Target, a NIPSNAP domain-containing protein from Actinomycetes: MIYELREYVAHDHTTDRVHDRFQKATIPLFERHGLELMGFWVDAGDPRRIVYLLRFEDEQAQRRAWEGFQKDPEWKDAKQTSETDGPIVAEMSSRNLLEVPYWPSSDTGGTR

Starting design, a 65-residue minibinder: MSLFDYYSEAELKELMKEFLREHNFSRSNLRYIVEFFIEELGGSSSEDFERLYELFEEVIEDMIP

Backbone model:
């Protein structure tokens, strides 16, 4: 399992457009292309900052998922439409994360 | 030596995608990412930095959903 943590900061007046694009296009297209969304949050101290976490089986699955998403004509159209007046994401970061062997513990992972 | 003597822009963009998948990155640390990339491939920062920086910006922008 590989996890990818992403953070975006909208421009001063593009926050609603970022959320609208995620809700209407990005999230459904993540599902189509195998980008498993584990969480999606807004920073409690900065309403322009979103944070989301993806999970992939391995590095090859991560590569295939992003390539499929980025080539999808529906995504290309959604990005172009939302960014008619320029890019809507001002800042971004991406970080790959690996699991630690001791978490989740057996009691937190009480799936049967 | 200039990396553009050994690689096409298309080849460099593919290497950049792989490099970004292997490293934590943001727009704020992009200058360090470009220097690291040049060093890994054996290039010259004085010859290649500005052009590679522009290519990295294109690659990153395409990676933002």
């Amino acid at each position: 399992m590989i996890y990818e943590l992403r953070e975006y900061v909208a421009h001063d007046h593009t926050t609603d457009r970022v959320h609208d694009r995620f809700q209407k296009a990005t999230i459904p297209l993540f599902e189509r292309h195998g980008l498993e969304l584990m969480g999606f949050w807004v920073d409690a101290g900065d309403p322009r900052r979103i944070v989301y976490l993806l999970r992939f089986e391995d590095e090859q699955a991560q590569r295939r998922a992003w390539e499929g998403f980025q080539k999808d004509p529906e995504w290309k159209d959604a990005k172009q439409t939302s960014e008619t007046d320029g890019p809507i994401v001002a800042e971004m970061s991406s970080r790959n994360l690996l699991e630690v062997p001791y978490w989740p513990s057996s009691d937190t992972g009480g799936t049967r | 030596m200039s990396l553009f003597d050994y690689y096409s822009e298309a080849e460099l963009k593919e290497l950049m995608k792989e490099f970004l998948r292997e490293h934590n990155f943001s727009r704020s640390n992009l200058r360090y990412i470009v220097e690291f990339f040049i060093e890994e491939l054996g290039g010259s920062s004085s010859e290649d930095f500005e052009r590679l920086y522009e290519l990295f910006e294109e690659v990153i922008e395409d990676m933002i959903p």

The site on the target has a helical part and a strand part. The helices supply aromatic residues (Phe22, Phe30, Trp66, Phe69, Trp75) and polar or charged ones (Arg21, Thr26, Gln62, Arg63, Gln70, Lys79). The strands supply Glu4, Arg6, Tyr8, Tyr52 and the stretch from Ala90 to Asn96, which follows the loop residue Val89.

All structures and effects on binding are computed, not measured, and reflect a prediction model's assessment of the interface. Each mutant is made from the best binder so far, called the template. The first template is the starting design, which the model cannot place on the target with confidence.

## Mutant 1: position 60

Editing Ile60 to Tyr, in the binder's third helix, improves predicted binding. The tyrosine lies against target Met92 and forms a hydrogen bond to its backbone. A ring bearing a hydroxyl can do both, whereas isoleucine has no polar group, and this may help locate the binder on the strand. The starting design offers no reliable contacts for comparison. Tyr60 is carried forward.

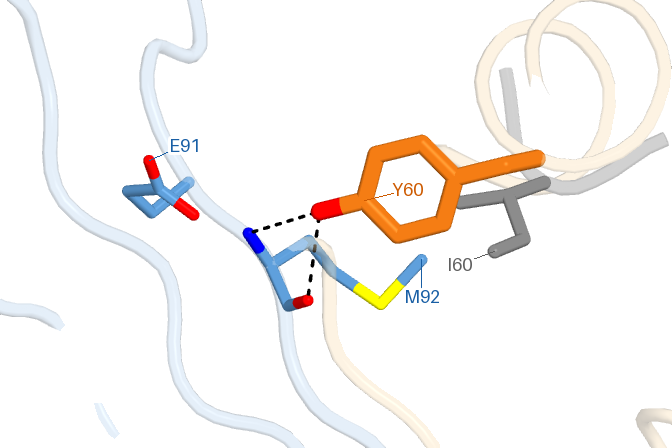
Binder Ile60 to Tyr beside target Glu91 and Met92, with the old side chain in gray, the new one in orange and target residues in blue. Each close-up shows one of several predicted models, with close polar atoms joined by dashes; the discussion ignores those that don't recur across predictions.

## Mutant 2: position 63

With Met63 to Phe, at the end of the third helix, the binder is predicted to bind much more weakly. In the template, the Met63 backbone hydrogen-bonds to target Arg6, but the mutant has no dependable placement. A rigid ring may fit poorly where a flexible methionine is accommodated. Met63 stays.

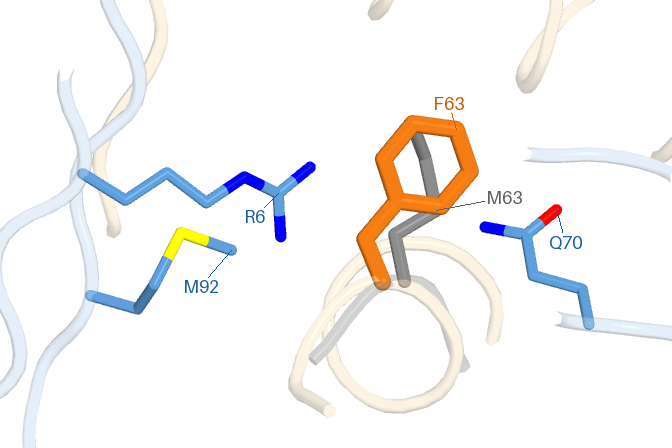
Binder Met63 to Phe, with target Arg6, Gln70 and Met92.

## Mutant 3: position 65

Pro65 to Ala, at the binder's C terminus, is expected to enhance affinity greatly. Both residues nestle among target Phe30, Trp66, Phe69 and Trp75, and both make backbone hydrogen bonds to target Tyr8 and Arg21. Alanine adds a backbone hydrogen bond to target Thr26. Removing the proline ring plausibly lets the terminus settle against its polar partners, while a methyl group still meets the aromatic pocket. Ala65 joins the template.

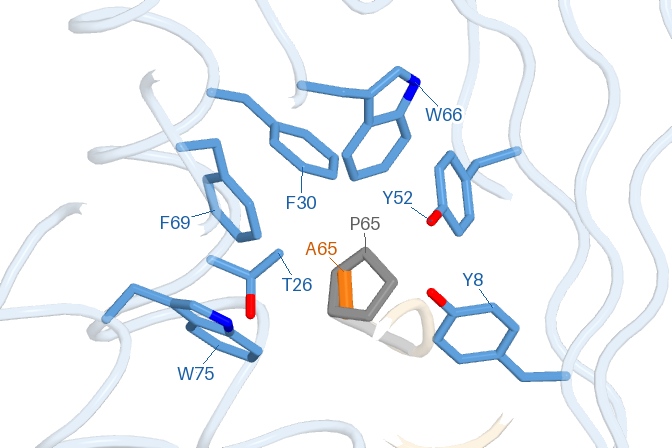
Binder Pro65 to Ala among target Tyr8, Thr26, Phe30, Tyr52, Trp66, Phe69 and Trp75.

## Mutant 4: positions 25, 26, 27 and 64

This mutant combines Phe25 to Thr, Ser26 to Glu, Arg27 to Val and Ile64 to Asn, and the predicted effect is strongly negative. In the template, loop residue Phe25 rests on target Met92 and Ser94 and pairs with the Ser94 backbone. Ser26 touches target Ser93, and Arg27, in the second helix, forms a salt bridge with target Glu91. Ile64, in the tail, contacts target Tyr8, Val89 and Met92.

The mutant cannot be positioned reliably. Losing hydrophobic side chains and a charge pair is a likely cause, although no single edit can be blamed. None is kept.

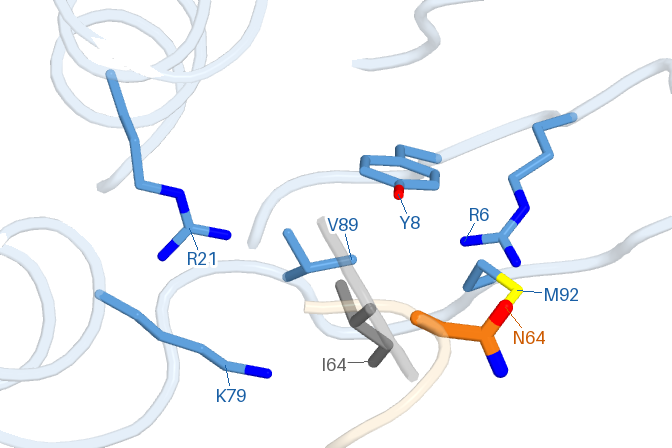
Binder Ile64 to Asn, laid onto the template's pose, with target Arg6, Tyr8, Arg21, Lys79, Val89 and Met92.

## Mutant 5: positions 21, 60 and 65

When binder Arg21 to His, Tyr60 to Trp and Ala65 to Glu are made together, the modelled interaction gets far weaker. In the template, binder Arg21 sits in the first helix, close to the like charge of target Arg63, and its backbone bonds to target Asn96. The mutant yields no trustworthy arrangement, so any explanation rests on chemistry: tryptophan lacks the tyrosine hydroxyl, and glutamate would bring bulk and charge to the aromatic pocket. The template is retained.

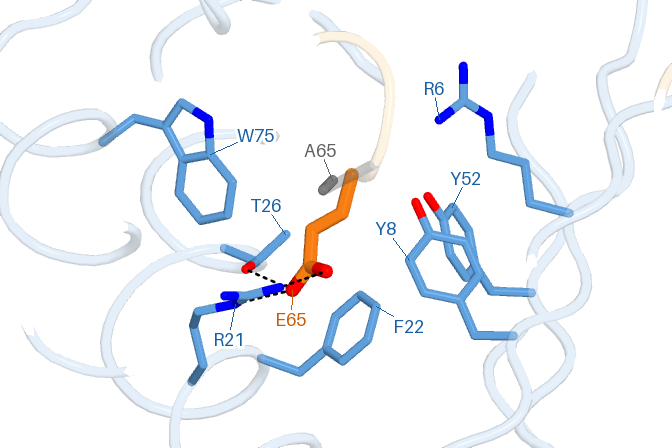
Binder Ala65 to Glu, with target Arg6, Tyr8, Arg21, Phe22, Thr26, Tyr52 and Trp75.

## Mutant 6: position 64

Ile64 to Glu reduces predicted binding. The glutamate forms a salt bridge with target Arg21 and touches target Lys79 and Val89, but it also approaches the negative charge of target Glu83. Isoleucine's packing against target Tyr8 and Met92 is gone, as is its backbone bond to Lys79.

Farther away, binder Arg21 gains a salt bridge with target Glu4, while binder Phe25 loses its contact with target Met92 and its backbone pairing with Ser94. The new charge pairs apparently do not repay the lost hydrophobic fit, and Ile64 stays.

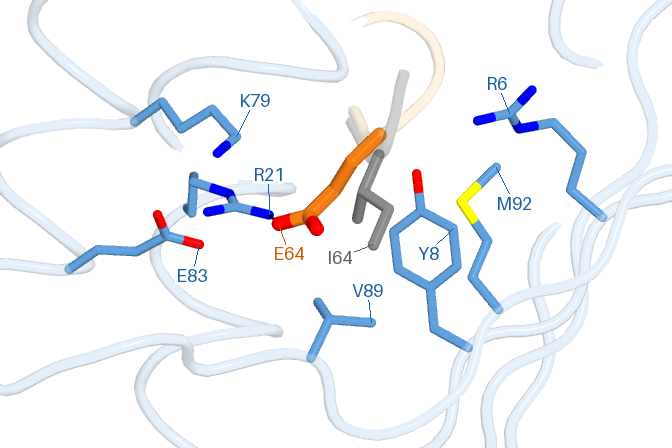
Binder Ile64 to Glu near target Tyr8, Arg21, Lys79, Glu83, Val89 and Met92.

## Mutant 7: position 18

Glu18 to Leu, in the first helix, leaves predicted binding essentially unchanged. The glutamate lies near the similarly charged target Glu67, whereas leucine leans on target Arg63. Exchanging a possible repulsion for packing looks favorable, but neither interaction seems to carry much weight. The edit is not adopted.

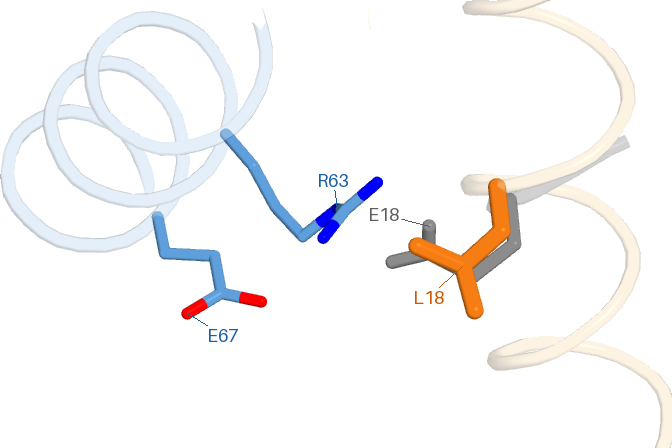
Binder Glu18 to Leu beside target Arg63 and Glu67.

## Mutant 8: position 63

The Met63 to Tyr mutant is predicted to bind more weakly. The backbone bond to target Arg6 persists, the ring reaches target Trp66 and Gln70, and binder Asp62 gains a backbone bond to that glutamine. These added contacts do not explain the decline. Taken with the phenylalanine result, it suggests that aromatic rings suit this position poorly. The template keeps methionine.

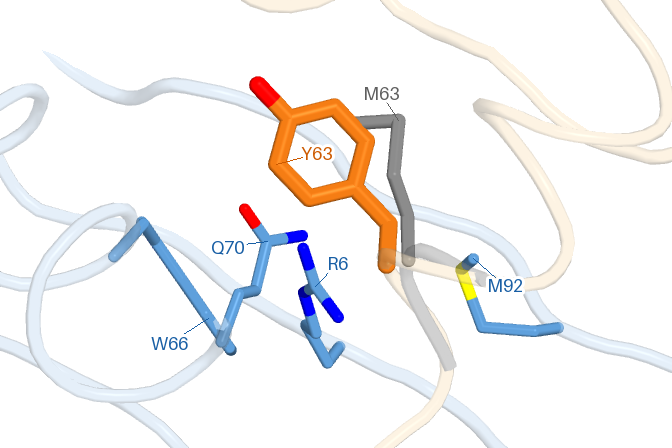
Binder Met63 to Tyr, with target Arg6, Trp66, Gln70 and Met92.

## Mutant 9: position 62

For Asp62 to Glu, in the third helix, the predicted effect is about neutral. Either acid only grazes target Gln70 and Lys79, so the longer side chain finds no firm new partner. Asp62 remains.

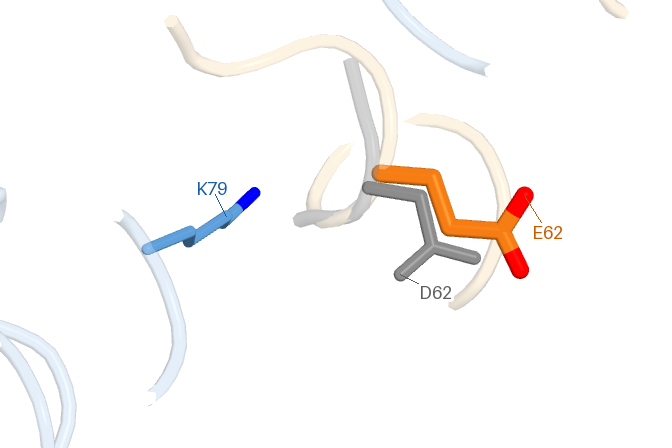
Binder Asp62 to Glu near target Lys79.

## Mutant 10: position 18

After Glu18 to Tyr, the modelled interaction is about as strong as before. Like leucine, tyrosine removes the charge near target Glu67 and lies against target Arg63. Acidic, aliphatic and aromatic residues thus fare alike, which points to a tolerant position. The template is unchanged.

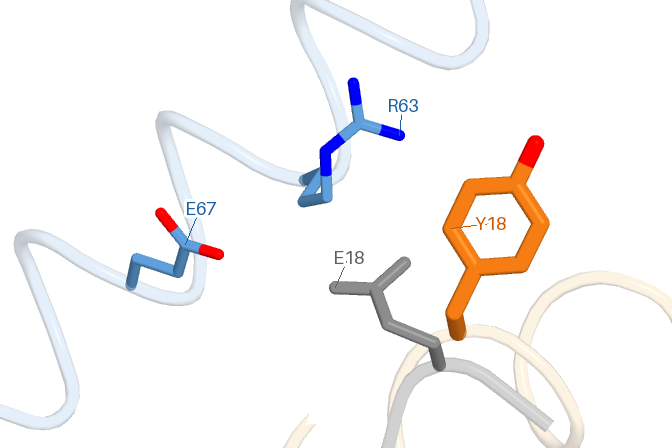
Binder Glu18 to Tyr beside target Arg63 and Glu67.

## Mutant 11: positions 21, 26 and 65

Together, binder Arg21 to Met, Ser26 to Lys and Ala65 to Gly are expected to reduce affinity sharply. Met21 keeps the backbone bond to target Asn96 and gains contact with target Gln62 and Trp66, while Lys26 still touches target Ser93. Gly65 keeps its bonds to target Tyr8 and Arg21 but loses the bond to Thr26 and all the aromatic packing. The emptied pocket is the most visible loss, though its effect is not isolated. All three edits are dropped.

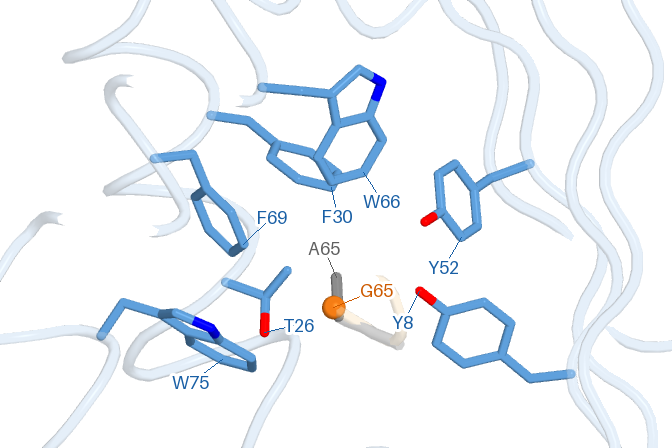
Binder Ala65 to Gly among target Tyr8, Thr26, Phe30, Tyr52, Trp66, Phe69 and Trp75.

## Mutant 12: position 63

The predicted effect of Met63 to Asp is negative. Aspartate retains the backbone bond to target Arg6 and adds a salt bridge to it, along with a hydrogen bond to target Gln70 and contact with target Met92. Meanwhile, binder Arg21 meets target Trp66 and comes near the positive charge of target Arg6. That repulsion, or the cost of stripping water from a carboxylate, could offset the gains, but the contacts give no clear answer. Met63 is retained.

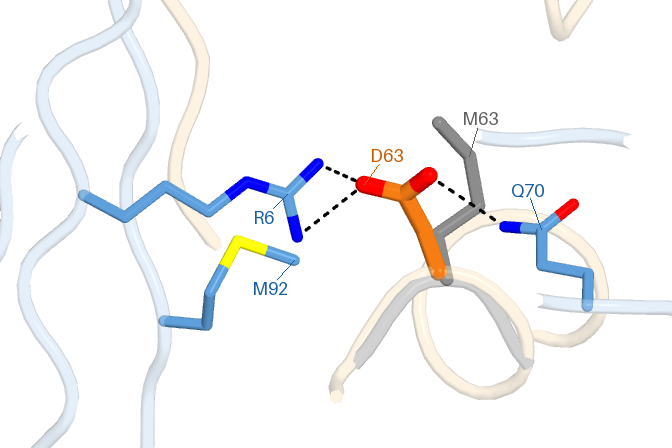
Binder Met63 to Asp, with target Arg6, Gln70 and Met92.

## Mutant 13: position 21

Predicted binding is roughly unchanged by binder Arg21 to Phe. The edit removes a positive charge near target Arg63 and sets a ring against target Gln62, Arg63 and Trp66, with the backbone bond to target Asn96 preserved. Added hydrophobic contact here does not appear sufficient by itself, and the edit is not kept.

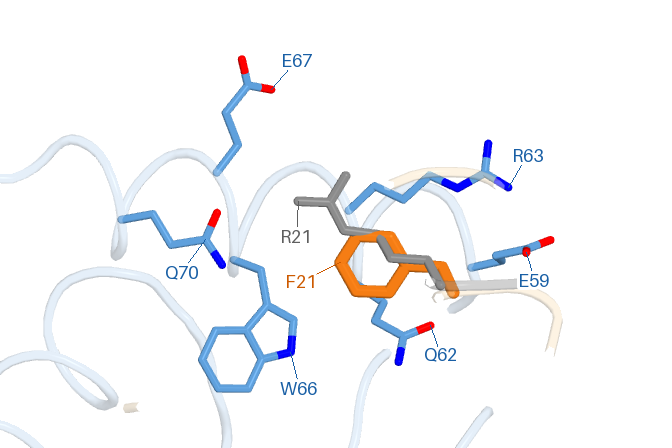
Binder Arg21 to Phe, with target Glu59, Gln62, Arg63, Trp66, Glu67 and Gln70.

## Mutant 14: position 62

Asp62 to His is expected to leave affinity much the same. Histidine, like both acids, makes only glancing contact with target Gln70 and Lys79. A negative charge therefore seems dispensable here, despite the nearby lysine. The template stands.

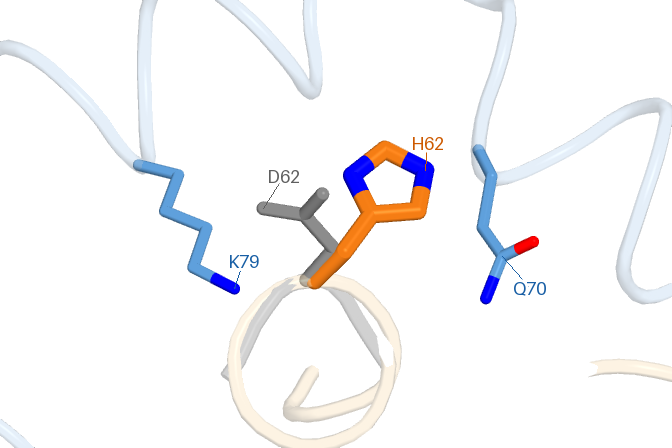
Binder Asp62 to His near target Gln70 and Lys79.

## Mutant 15: positions 21, 22 and 27

A binder carrying Arg21 to Leu, Glu22 to Ala and Arg27 to Lys is predicted to bind more tightly. Leu21 replaces the like-charge encounter with packing against target Arg63 and Trp66, and keeps the backbone bond to target Asn96. Ala22 brushes that asparagine, whereas Glu22 has no consistent partner. Lys27 gives up the salt bridge to target Glu91 and only skims target Met92.

Leucine may contribute, but phenylalanine makes similar contacts without benefit, so the gain can be assigned only to the set. All three edits enter the template.

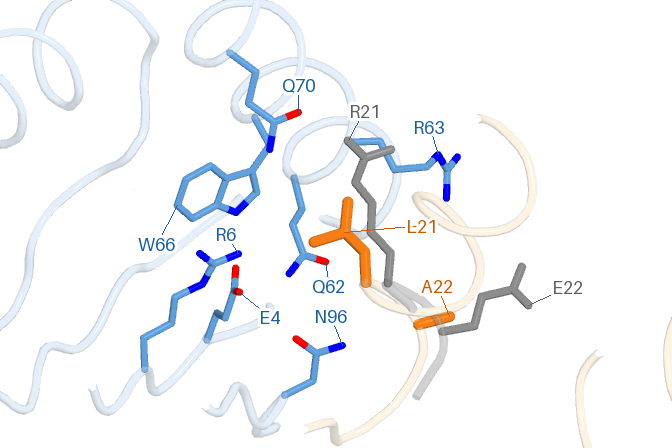
Binder Arg21 to Leu and Glu22 to Ala, with target residues including Gln62, Arg63, Trp66 and Asn96.

## Mutant 16: positions 18, 21, 26 and 60

With Glu18 to Phe, Leu21 to Lys, Ser26 to Val and Tyr60 to Trp, the modelled interaction gets weaker. Glu18 touches target Arg63 in this template, but Phe18 has no stable contact. Lys21 hydrogen-bonds to target Gln62 in place of leucine's packing and backbone bond, and Val26 only lightly meets target Met92 and Ser93. Trp60 covers target Glu91 and Met92 without tyrosine's hydrogen bond.

Backbone pairing with target Ser94 also moves from binder Phe25 to Asn24, and binder Glu61 nears the like charge of target Glu83. The pattern suggests a slip along the strand that cannot be traced to one edit. The set is discarded.

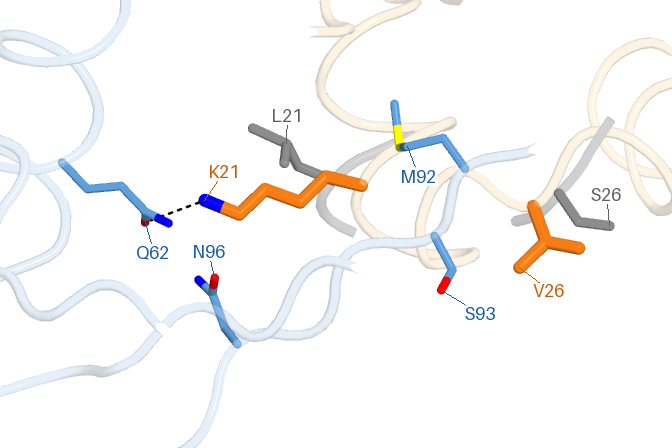
Binder Leu21 to Lys and Ser26 to Val, with the template laid onto the mutant's pose, near target Gln62, Met92, Ser93 and Asn96.

## Mutant 17: positions 24, 25, 56 and 61

Combining Asn24 to Pro, Phe25 to Ile, Phe56 to Gly and Glu61 to Gln has a positive predicted effect. In the loop, Pro24 still rests on target Arg95 but lacks asparagine's bond to the target Asn96 backbone. Ile25 preserves the packing against target Met92 and Ser94 and the backbone pairing. In the third helix, neither residue at position 56 engages the target steadily, and Gln61 keeps the backbone bond to target Lys79. Binder Leu21 gains contact with target Gln62.

These modest changes do not readily explain the improvement. Proline may stiffen the loop in a suitable shape, but it is not tested alone. All four edits are kept.

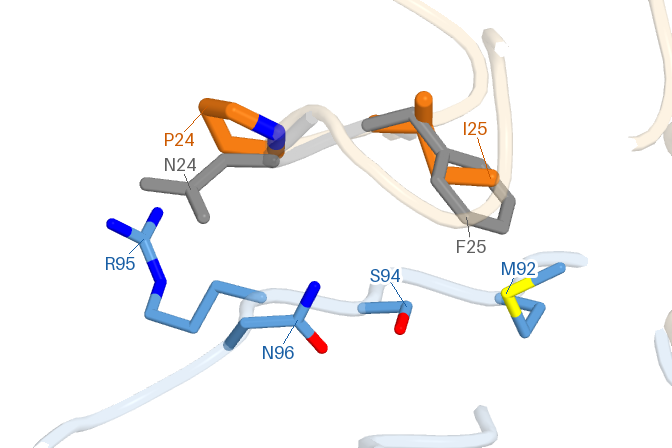
Binder Phe25 to Ile and Asn24 to Pro along target Met92, Ser94, Arg95 and Asn96.

## Final design and interface preferences

Mutant 17 is the best design overall and is predicted to bind far more tightly than the starting design. It accumulates Leu21, Ala22, Pro24, Ile25, Lys27, Gly56, Tyr60, Gln61 and Ala65.

Final sequence: MSLFDYYSEAELKELMKEFLLAHPISKSNLRYIVEFFIEELGGSSSEDFERLYELGEEVYQDMIA

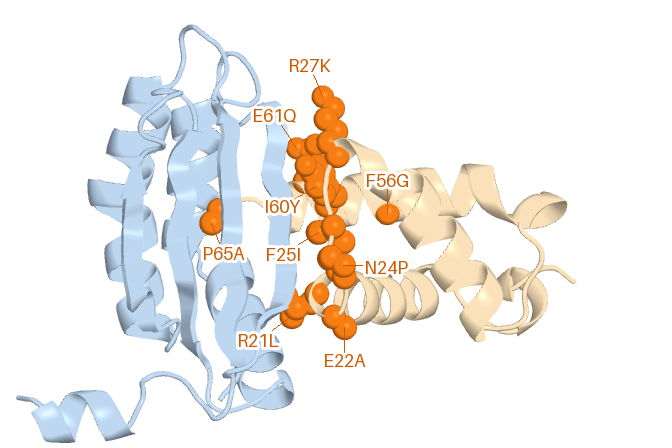
The whole final complex, with the target in pale blue, the binder in pale orange and side chains that differ from the start as orange spheres.

The predictions favor a binder whose C-terminal residues offer their backbone to target Arg6, Tyr8, Arg21, Thr26 and Lys79. Binder position 65 does best with the small, nonpolar alanine in the aromatic pocket, position 64 with the hydrophobic isoleucine, and position 63 with the flexible, uncharged methionine.

They also favor a hold on the target strand from Glu91 to Asn96. Binder Tyr60 supplies both packing and a hydrogen bond at target Met92, while a hydrophobic residue at binder position 25 accompanies backbone pairing with target Ser94. Binder Leu21 and Pro24 fit this arrangement, although their support comes only from combined edits. Binder positions 18 and 62 tolerate each single edit tried.

The predictions disfavor an aromatic ring or aspartate at binder position 63, glutamate at 64 and proline at 65. Glycine or glutamate at 65, asparagine at 64 and tryptophan at 60 are also suspect, though each appears only alongside other edits. Extra salt bridges near the C terminus bring no predicted benefit when they replace the nonpolar side chains already there.